# Mutating a minibinder against a bacterial carbonic anhydrase

The target is a bacterial carbonic anhydrase.

Target sequence: MKLSTRDGQFPFATILSCIDSRVSAELVFDQGLGDIFSIRIAGNFVNQDILGSMEFACKIAGSKLIVVLGHTSCGAIKGACDDAKMGNLTHLLEKIKPAVASVKLPEEPANRTSKNDQFVDEVAKNNVSLAIDKIRIESPILKEMEDKGEIKIVGALYDVHNGRVDFYES

Starting binder sequence: DKEKLRKVDEKINGLERLIRKVKNKEQIAYLKRALRYLKRVKRRIKESDDPDEIEQLFVDPVVIAQAVINMIKELN

Co-folded model of the target and the binder:
């Protein structure tokens, strides 16, 4: 993969999103790689390698926008709600559990599962906010760039059923 | 798919309107990059016969375009 485009321009934006095909797509080795950095992980959370990728995109490659894009009906969120256990997925879902805990209602455990779409989607919403918090806390580089106005970090939630995008006040 | 193209067109139109209003040359250049990206994606969507490919192509451009619009409006 080349770090520069044919025009000598680096991608202008960076998006962190889920692996769910309904949310977004990027054709590998297409012109799309020249326009945006796309980072995908089930549940659109951050870890150390995600942060390093964002730091490369913004500090080295000059991207001025980070979008953390969550979505409704997310399988990883559902798995975290159900406390699913399966190989390495167990550890991935543990990264999402703080978002599950952050949603206080409903209180009844039977209603705090993947069968409750409202609960799942509220967890997905909070998960975006928590990911943005982690970027600011765990990447001094990105936080400094944001404070200087060199980049902007935004959250959004995509509703897979009606196509609406709700942007966060951050 | 017709609905998806309409949503892409809405963002294209929004970017074009903002380009005409903004005076900062760096911001105009940034908006033009976003506009080129959306127009390229629109062409890809129009060329596709595969509903799954169209769904996959649609979301990121619309979200990114709106994020760019919001960012530039906030700066002005």
């Amino acid at each position: 993969m080349k770090l520069s485009t044919r025009d000598g321009q680096f991608p202008f934006a960076t998006i962190l999103s889920c692996i769910d095909s309904r949310v977004s797509a990027e054709l590998v080795f297409d012109q799309g790689l020249g326009d945006i950095f796309s980072i995908r992980i089930a549940g659109n959370f951050v870890n150390q390698d995600i942060l390093g990728s964002m730091e490369f995109a913004c500090k080295i490659a000059g991207s001025k926008l980070i979008v953390v894009l969550g979505h409704t009906s997310c399988g990883a969120i559902k798995g975290a709600c159900d406390d699913a256990k399966m190989g390495n997925l167990t550890h991935l879902l543990e990264k999402i559990k703080p978002a599950v805990a952050s949603v206080k209602l409903p209180e009844e455990p039977a209603n705090r599962t993947s069968k409750n779409d409202q609960f799942v989607d509220e967890v997905a919403k909070n998960n975006v906010s928590l990911a943005i918090d982690k970027i600011r806390i765990e990447s001094p580089i990105l936080k400094e760039m944001e404070d200087k106005g060199e980049i902007k970090i935004v959250g959004a939630l995509y509703d897979v059923h009606n196509g609406r995008v709700d942007f966060y006040e951050s | 798919d017709k609905e998806k193209l309409r949503k892409v067109d809405e963002k294209i139109n929004g970017l074009e309107r903002l380009i005409r209003k903004v005076k900062n040359k760096e911001q105009i250049a940034y908006l033009k990059r976003a506009l080129r990206y959306l127009k390229r994606v629109k062409r890809r969507i129009k060329e596709s016969d595969d509903p799954d490919e169209i769904e996959q192509l649609f979301v990121d451009p619309v979200v990114i375009a709106q994020a760019v619009i919001n960012m530039i409006k906030e700066l002005n």

Every structure here is a prediction, and every verdict on binding is computed from the modelled interface rather than measured.

## 1. Y37W+R40K

Y37W+R40K improves predicted binding over the starting design. Both positions lie on the binder's second helix, and both keep their partners. W37 rests against the target's F12, D35 and I36 as the tyrosine did, and K40 takes over the arginine's salt bridge to target D35. Elsewhere, binder E26 loses its salt bridge to target K64.

Tryptophan's larger ring may cover the nonpolar F12 and I36 side chains more fully, while lysine preserves the positive charge that suits an aspartate. The gain cannot be assigned to either mutation alone. This candidate becomes the working design.

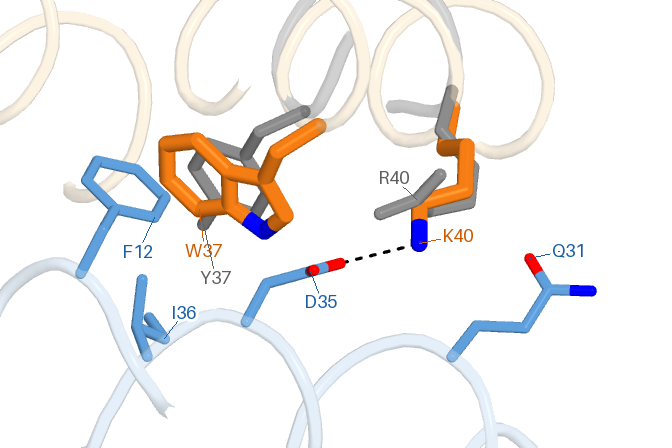
Y37W+R40K beside target F12, Q31, D35 and I36, with old side chains in gray, new ones in orange and target residues in blue. Only one of the repeated predictions is pictured each time, with dashes for its possible hydrogen bonds; the text follows the consensus of the predictions, so the two can differ.

## 2. A67W+E74W

With A67W+E74W, predicted binding is sharply reduced, and the binder can no longer be placed with confidence. In the working design, A67 on the third helix sits against the target's L65 and F167, and E74, two turns along, forms a salt bridge with target K152.

An alanine in direct contact often marks a spot with little spare room, so tryptophan may crowd it. The other tryptophan removes the charge that pairs with K152. Either could be responsible, and neither is kept.

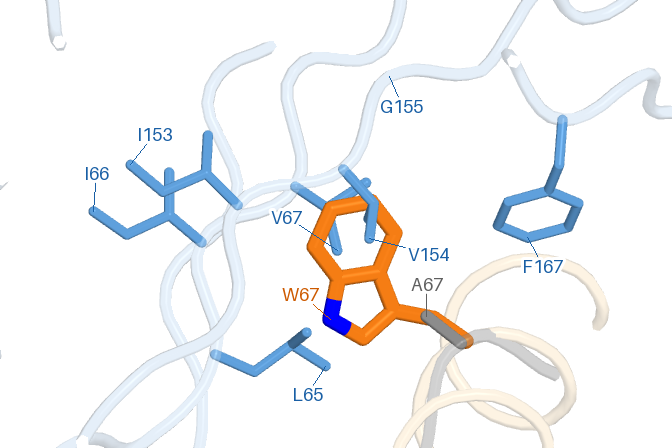
A67W laid onto the earlier design's pose, near target L65, V67, V154 and F167.

## 3. R33I+A34W+R36V+V63L

Predicted binding is greatly reduced by R33I+A34W+R36V+V63L, which yields no reliable model of the complex. On the second helix, binder R33 had hydrogen-bonded to the backbone of target F10 and lain against F12. Binder A34 also touched F12, while R36 only grazed target Q9. On the third helix, V63 had met the target's L69, V165 and F167.

Isoleucine has no side-chain hydrogen-bond donor to replace the arginine's, and tryptophan at 34 may be too large beside F12. The effects of these four mutations cannot be separated, and all are discarded.

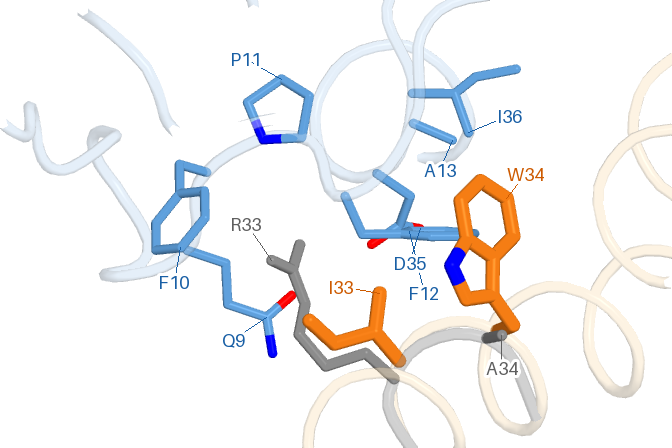
R33I+A34W superimposed on the earlier design's pose, with target Q9, F10, P11, F12 and D35 nearby.

## 4. K7R

K7R improves predicted binding. Position 7, on the binder's first helix, hydrogen-bonds to the backbone of G163 in a target strand both before and after the mutation.

As the only change, the arginine earns the credit, although the unchanged partner does not reveal why. Its guanidinium group reaches slightly farther than lysine's amine and offers more donors, which may give better geometry to a backbone carbonyl. R7 joins the working design.

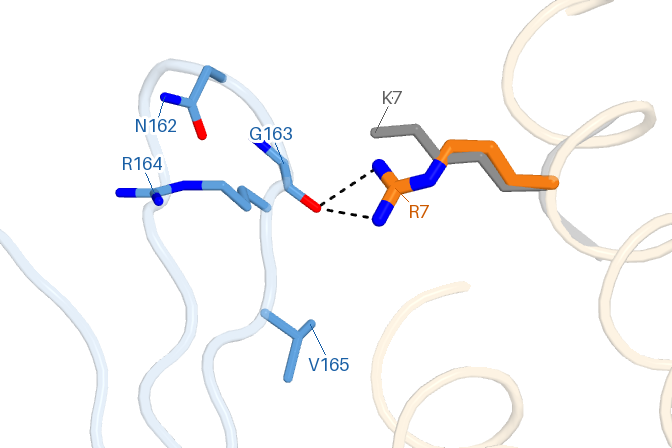
K7R next to target N162, G163, R164 and V165.

## 5. E55Q+P61G+V62I+V63T

For E55Q+P61G+V62I+V63T, all on the third helix, predicted binding is improved. Q55 keeps the glutamate's hydrogen bond to target Y158, so that bond does not seem to need a charge. I62 reaches target V165, where the shorter valine had no lasting contact. T63, similar in shape to valine, stays against target L69 and V165 but leaves F167. Binder D60 also loses its packing against target I15.

Position 61 has no persistent contact with the target as either proline or glycine, though removing proline restores a backbone NH that could help the helix. That, or the added nonpolar contact at 62, might explain the gain. All four mutations are carried forward together.

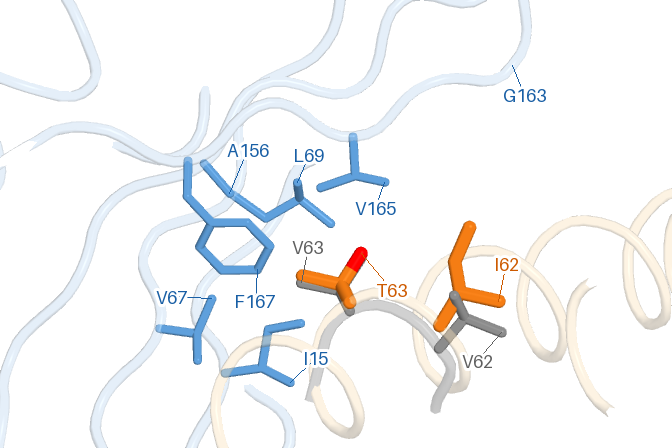
V62I+V63T facing target I15, V67, L69, V165 and F167.

## 6. R33Q+K40R

R33Q+K40R leaves predicted binding much reduced, with the binder's placement uncertain. In the working design, R33 bonds to the target's F10 backbone, lies against F12 and shares target D35 with binder K40, each forming a salt bridge.

Glutamine can donate hydrogen bonds, but it is shorter than arginine and uncharged. Since arginine at 40 paired with D35 in the starting design, R33Q is the likelier cause, although it is not tested alone. The working design retains R33 and K40.

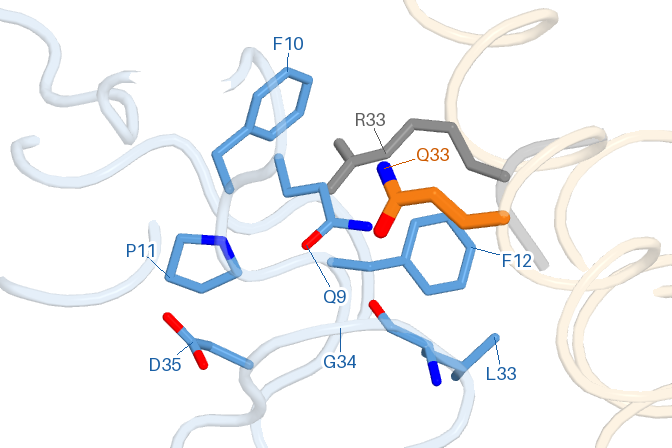
R33Q near target F10, P11, F12 and D35.

## 7. A34P+F58I+V59I+E74Q

The candidate A34P+F58I+V59I+E74Q shows strongly reduced predicted binding and settles into no dependable arrangement. Before the mutations, binder A34 touched target F12, V59 rested on target Y158, F58 brushed that same tyrosine, and E74 paired with target K152.

Proline in the middle of the second helix could distort the stretch that faces F12, and glutamine at 74 cannot form a salt bridge. The isoleucines also reshape the surface beside Y158. With several plausible causes, none can be singled out, and the set is dropped.

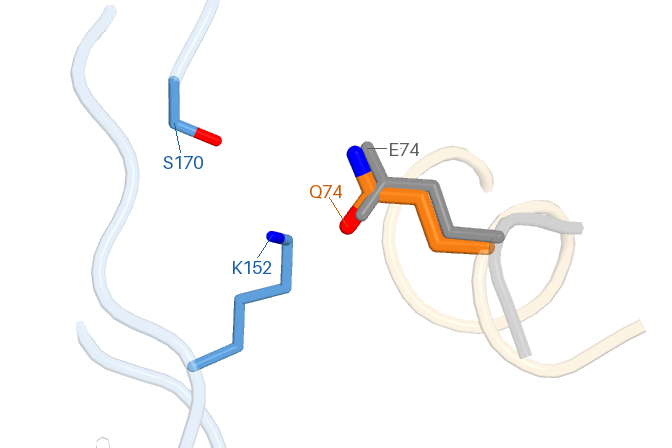
E74Q placed on the earlier design's pose, beside target K152 and S170.

## 8. K40F+Q66L

Under K40F+Q66L, predicted binding is heavily reduced, and no trustworthy complex emerges. Binder K40 had formed a salt bridge with target D35, and Q66 on the third helix had lain against target F167.

Leucine looks like a reasonable neighbour for an aromatic ring, whereas phenylalanine offers an aspartate no countercharge. Chemistry therefore points toward K40F, but the pair does not prove it. Neither mutation is adopted.

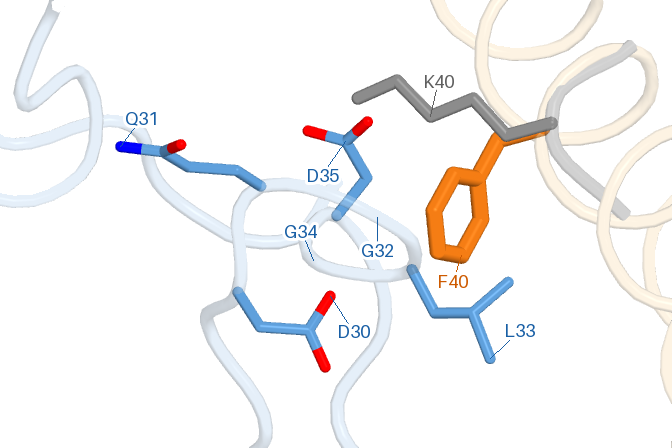
K40F overlaid on the earlier design's pose, by the target's D30 to D35 stretch.

## 9. K40T+A67H

K40T+A67H greatly reduces predicted binding and leaves the docking in doubt. Threonine is too short and lacks the charge to reproduce binder K40's bridge to target D35. Histidine puts a polar ring where binder A67 fitted against the target's L65 and F167.

This echoes candidates 2 and 8, suggesting that 40 needs a positive charge and 67 a small side chain. Each of those substitutions comes with a companion, however, so both ideas remain inferences. The working design stays as it is.

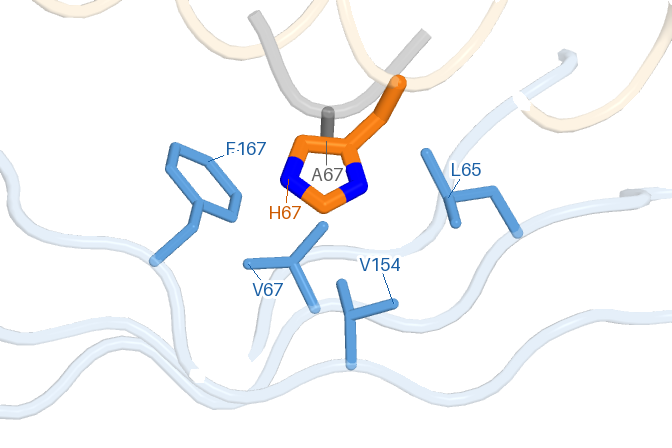
A67H among target L65, V67, V154 and F167.

## 10. N24D

After N24D, predicted binding is essentially unchanged. Position 24 lies in the loop between the binder's first two helices, and neither asparagine nor aspartate makes lasting contact with the target. The two are nearly the same shape, and the added negative charge apparently matters little here. The working design keeps N24.

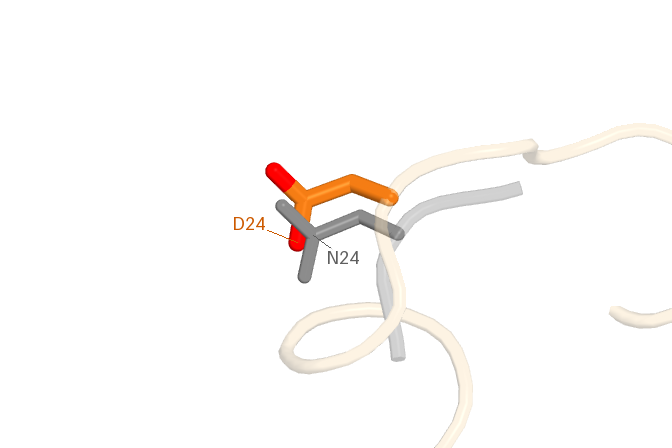
N24D, with no target residue close enough to be drawn.

## 11. R7N+Y30I+Q56K+E74Q

Predicted binding is steeply reduced for R7N+Y30I+Q56K+E74Q, and the model gives no credible placement. Binder R7 had bonded to the target's G163 backbone. Y30, on the second helix, had bonded to the backbone of target F12 while packing against F12 and K64. On the third helix, Q56 had rested against the target's R40, and E74 had paired with target K152.

Asparagine may be too short to reach G163, isoleucine lacks tyrosine's hydroxyl, lysine brings a positive charge next to an arginine, and glutamine removes a salt bridge. Any of these could contribute, and none is retained.

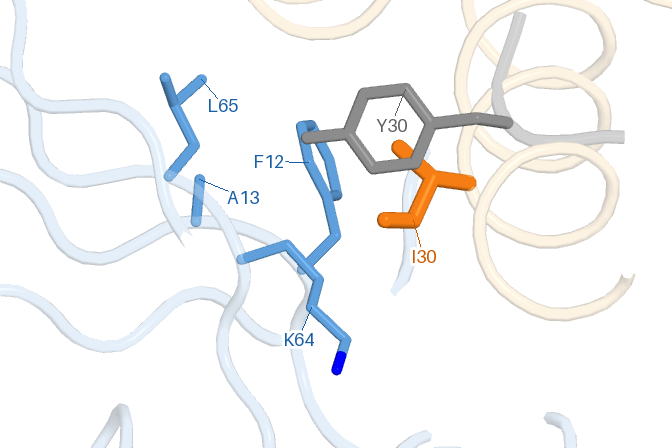
Y30I beside target F12, A13, K64 and L65.

## 12. D60P+T63F

D60P+T63F leaves predicted binding about the same, but the binder adopts a different pose. On the third helix, D60 had formed a salt bridge with the target's R40, whereas P60 lies against target V28 and F167. Position 63 trades the target's L69 and V165 for V154 and F167.

New nonpolar contacts may offset the lost salt bridge. Because the binder has moved, this result does not show that either residue would fit the earlier arrangement. The working design keeps D60 and T63.

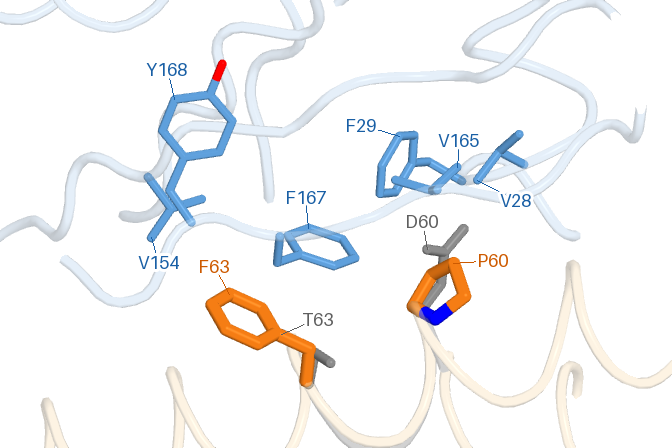
D60P+T63F with the old binder laid onto the new pose, near target V28, F29, V154, V165 and F167.

## 13. I12M+A65G

With I12M+A65G, predicted binding is improved. Neither binder position 12, on the first helix, nor 65, on the third, touches the target consistently before or after, so the contacts do not explain the result.

A flexible methionine and a smaller residue at 65 might let the helices settle differently against each other, but that is speculation. Both mutations enter the working design.

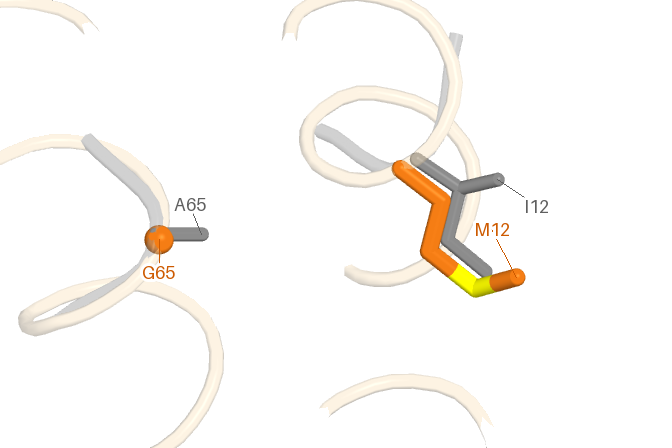
I12M+A65G, with no target residue near enough to appear.

## 14. Y30L

Y30L sharply reduces predicted binding. Leucine still touches target F12, but the hydrogen bond to that residue's backbone and the packing against target K64 both disappear. Other contacts shift as well: binder T63 gains target I15, V68 gains target F12, and I64 exchanges target I36 for A13.

This single mutation shows that nonpolar contact with F12 is not enough at position 30. Tyrosine probably suits the site because its ring both packs and holds a hydroxyl within reach of the backbone. That reading also fits candidate 11, which carried Y30I. The tyrosine stays.

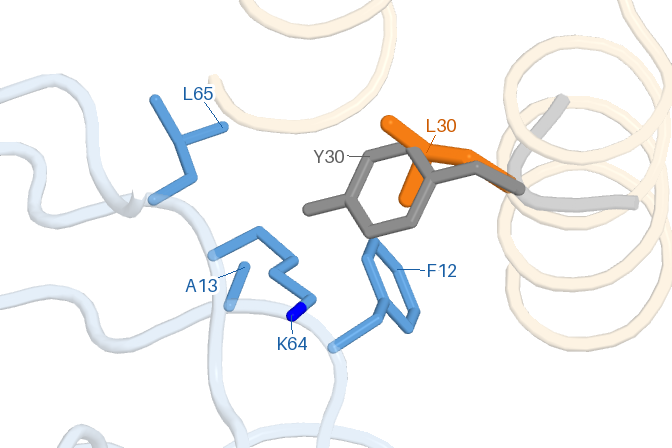
Y30L next to target F12, A13, K64 and L65.

## 15. R7S+D52A

For R7S+D52A, predicted binding is reduced. Serine at binder position 7 loses the hydrogen bond to the target's G163 backbone. D52, on the third helix, had only skimmed target R22, and alanine makes no lasting contact there. Binder F58 gains packing against target Y158, evidently without making up the difference.

The lost hydrogen bond is the likelier cause, consistent with candidate 4 and a preference for a long donor at 7, though D52A may contribute. Both mutations are set aside.

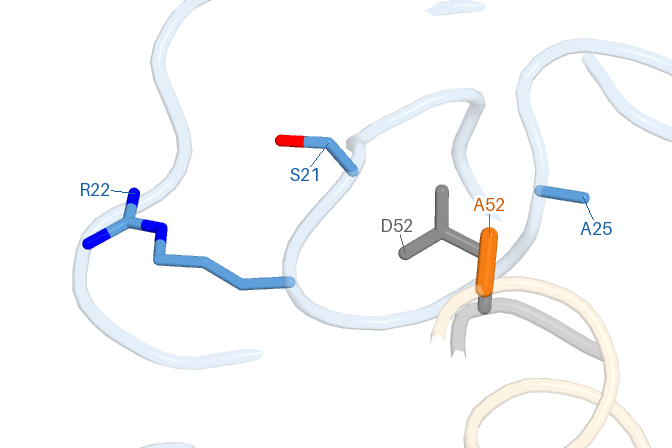
D52A near target S21, R22 and A25.

## The final design and what the target favors

The best design overall is candidate 13, which carries K7R+I12M+Y37W+R40K+E55Q+P61G+V62I+V63T+A65G. Its predicted binding is greatly improved over the start, and its interface is modelled with confidence.

Final binder sequence: DKEKLRRVDEKMNGLERLIRKVKNKEQIAYLKRALRWLKKVKRRIKESDDPDEIQQLFVDGITIGQAVINMIKELN

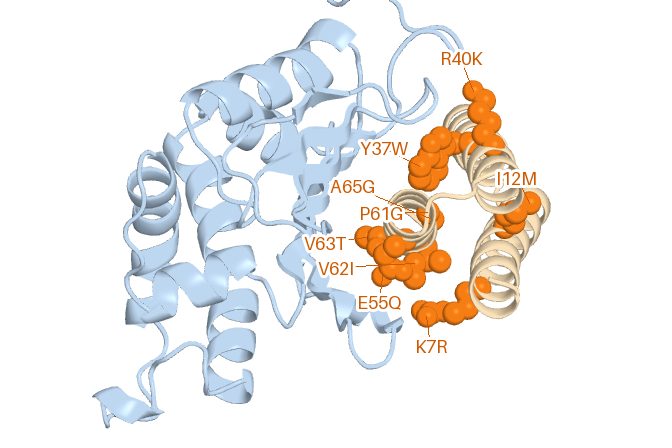
The whole final complex, with the target in pale blue, the binder in pale orange and side chains that differ from the start as orange spheres.

The predictions favor a binder that surrounds the target's F12 and bonds to the nearby loop backbone. Tyrosine at binder position 30 has the clearest support. It is joined by arginine at 33, a small residue at 34, tryptophan at 37 and a nonpolar I64.

Positive side chains suit the acidic residues on these loops. Binder R33 and K40 pair with target D35, and in the final model R36 pairs with target D7. That model also has W37 and K40 bonding to the backbones of target G32 and L33, respectively, with binder V41 and L57 packed against L33.

Along the target's strands, the predictions favor modest side chains in this pose: binder V59 on Y158, I62 on V165, T63 on L69, and Q66 and A67 on F167. Polar contacts accompany this packing, with binder R7 reaching the G163 backbone, Q55 bonding to Y158, and E74 pairing with K152 beside binder M71.

The predictions argue most directly against replacing Y30 with an aliphatic residue. More tentatively, since the mutations came in groups, they disfavor bulk at 34 or 67, proline at 34, a short side chain at 7, and loss of charge at 33, 40 or 74.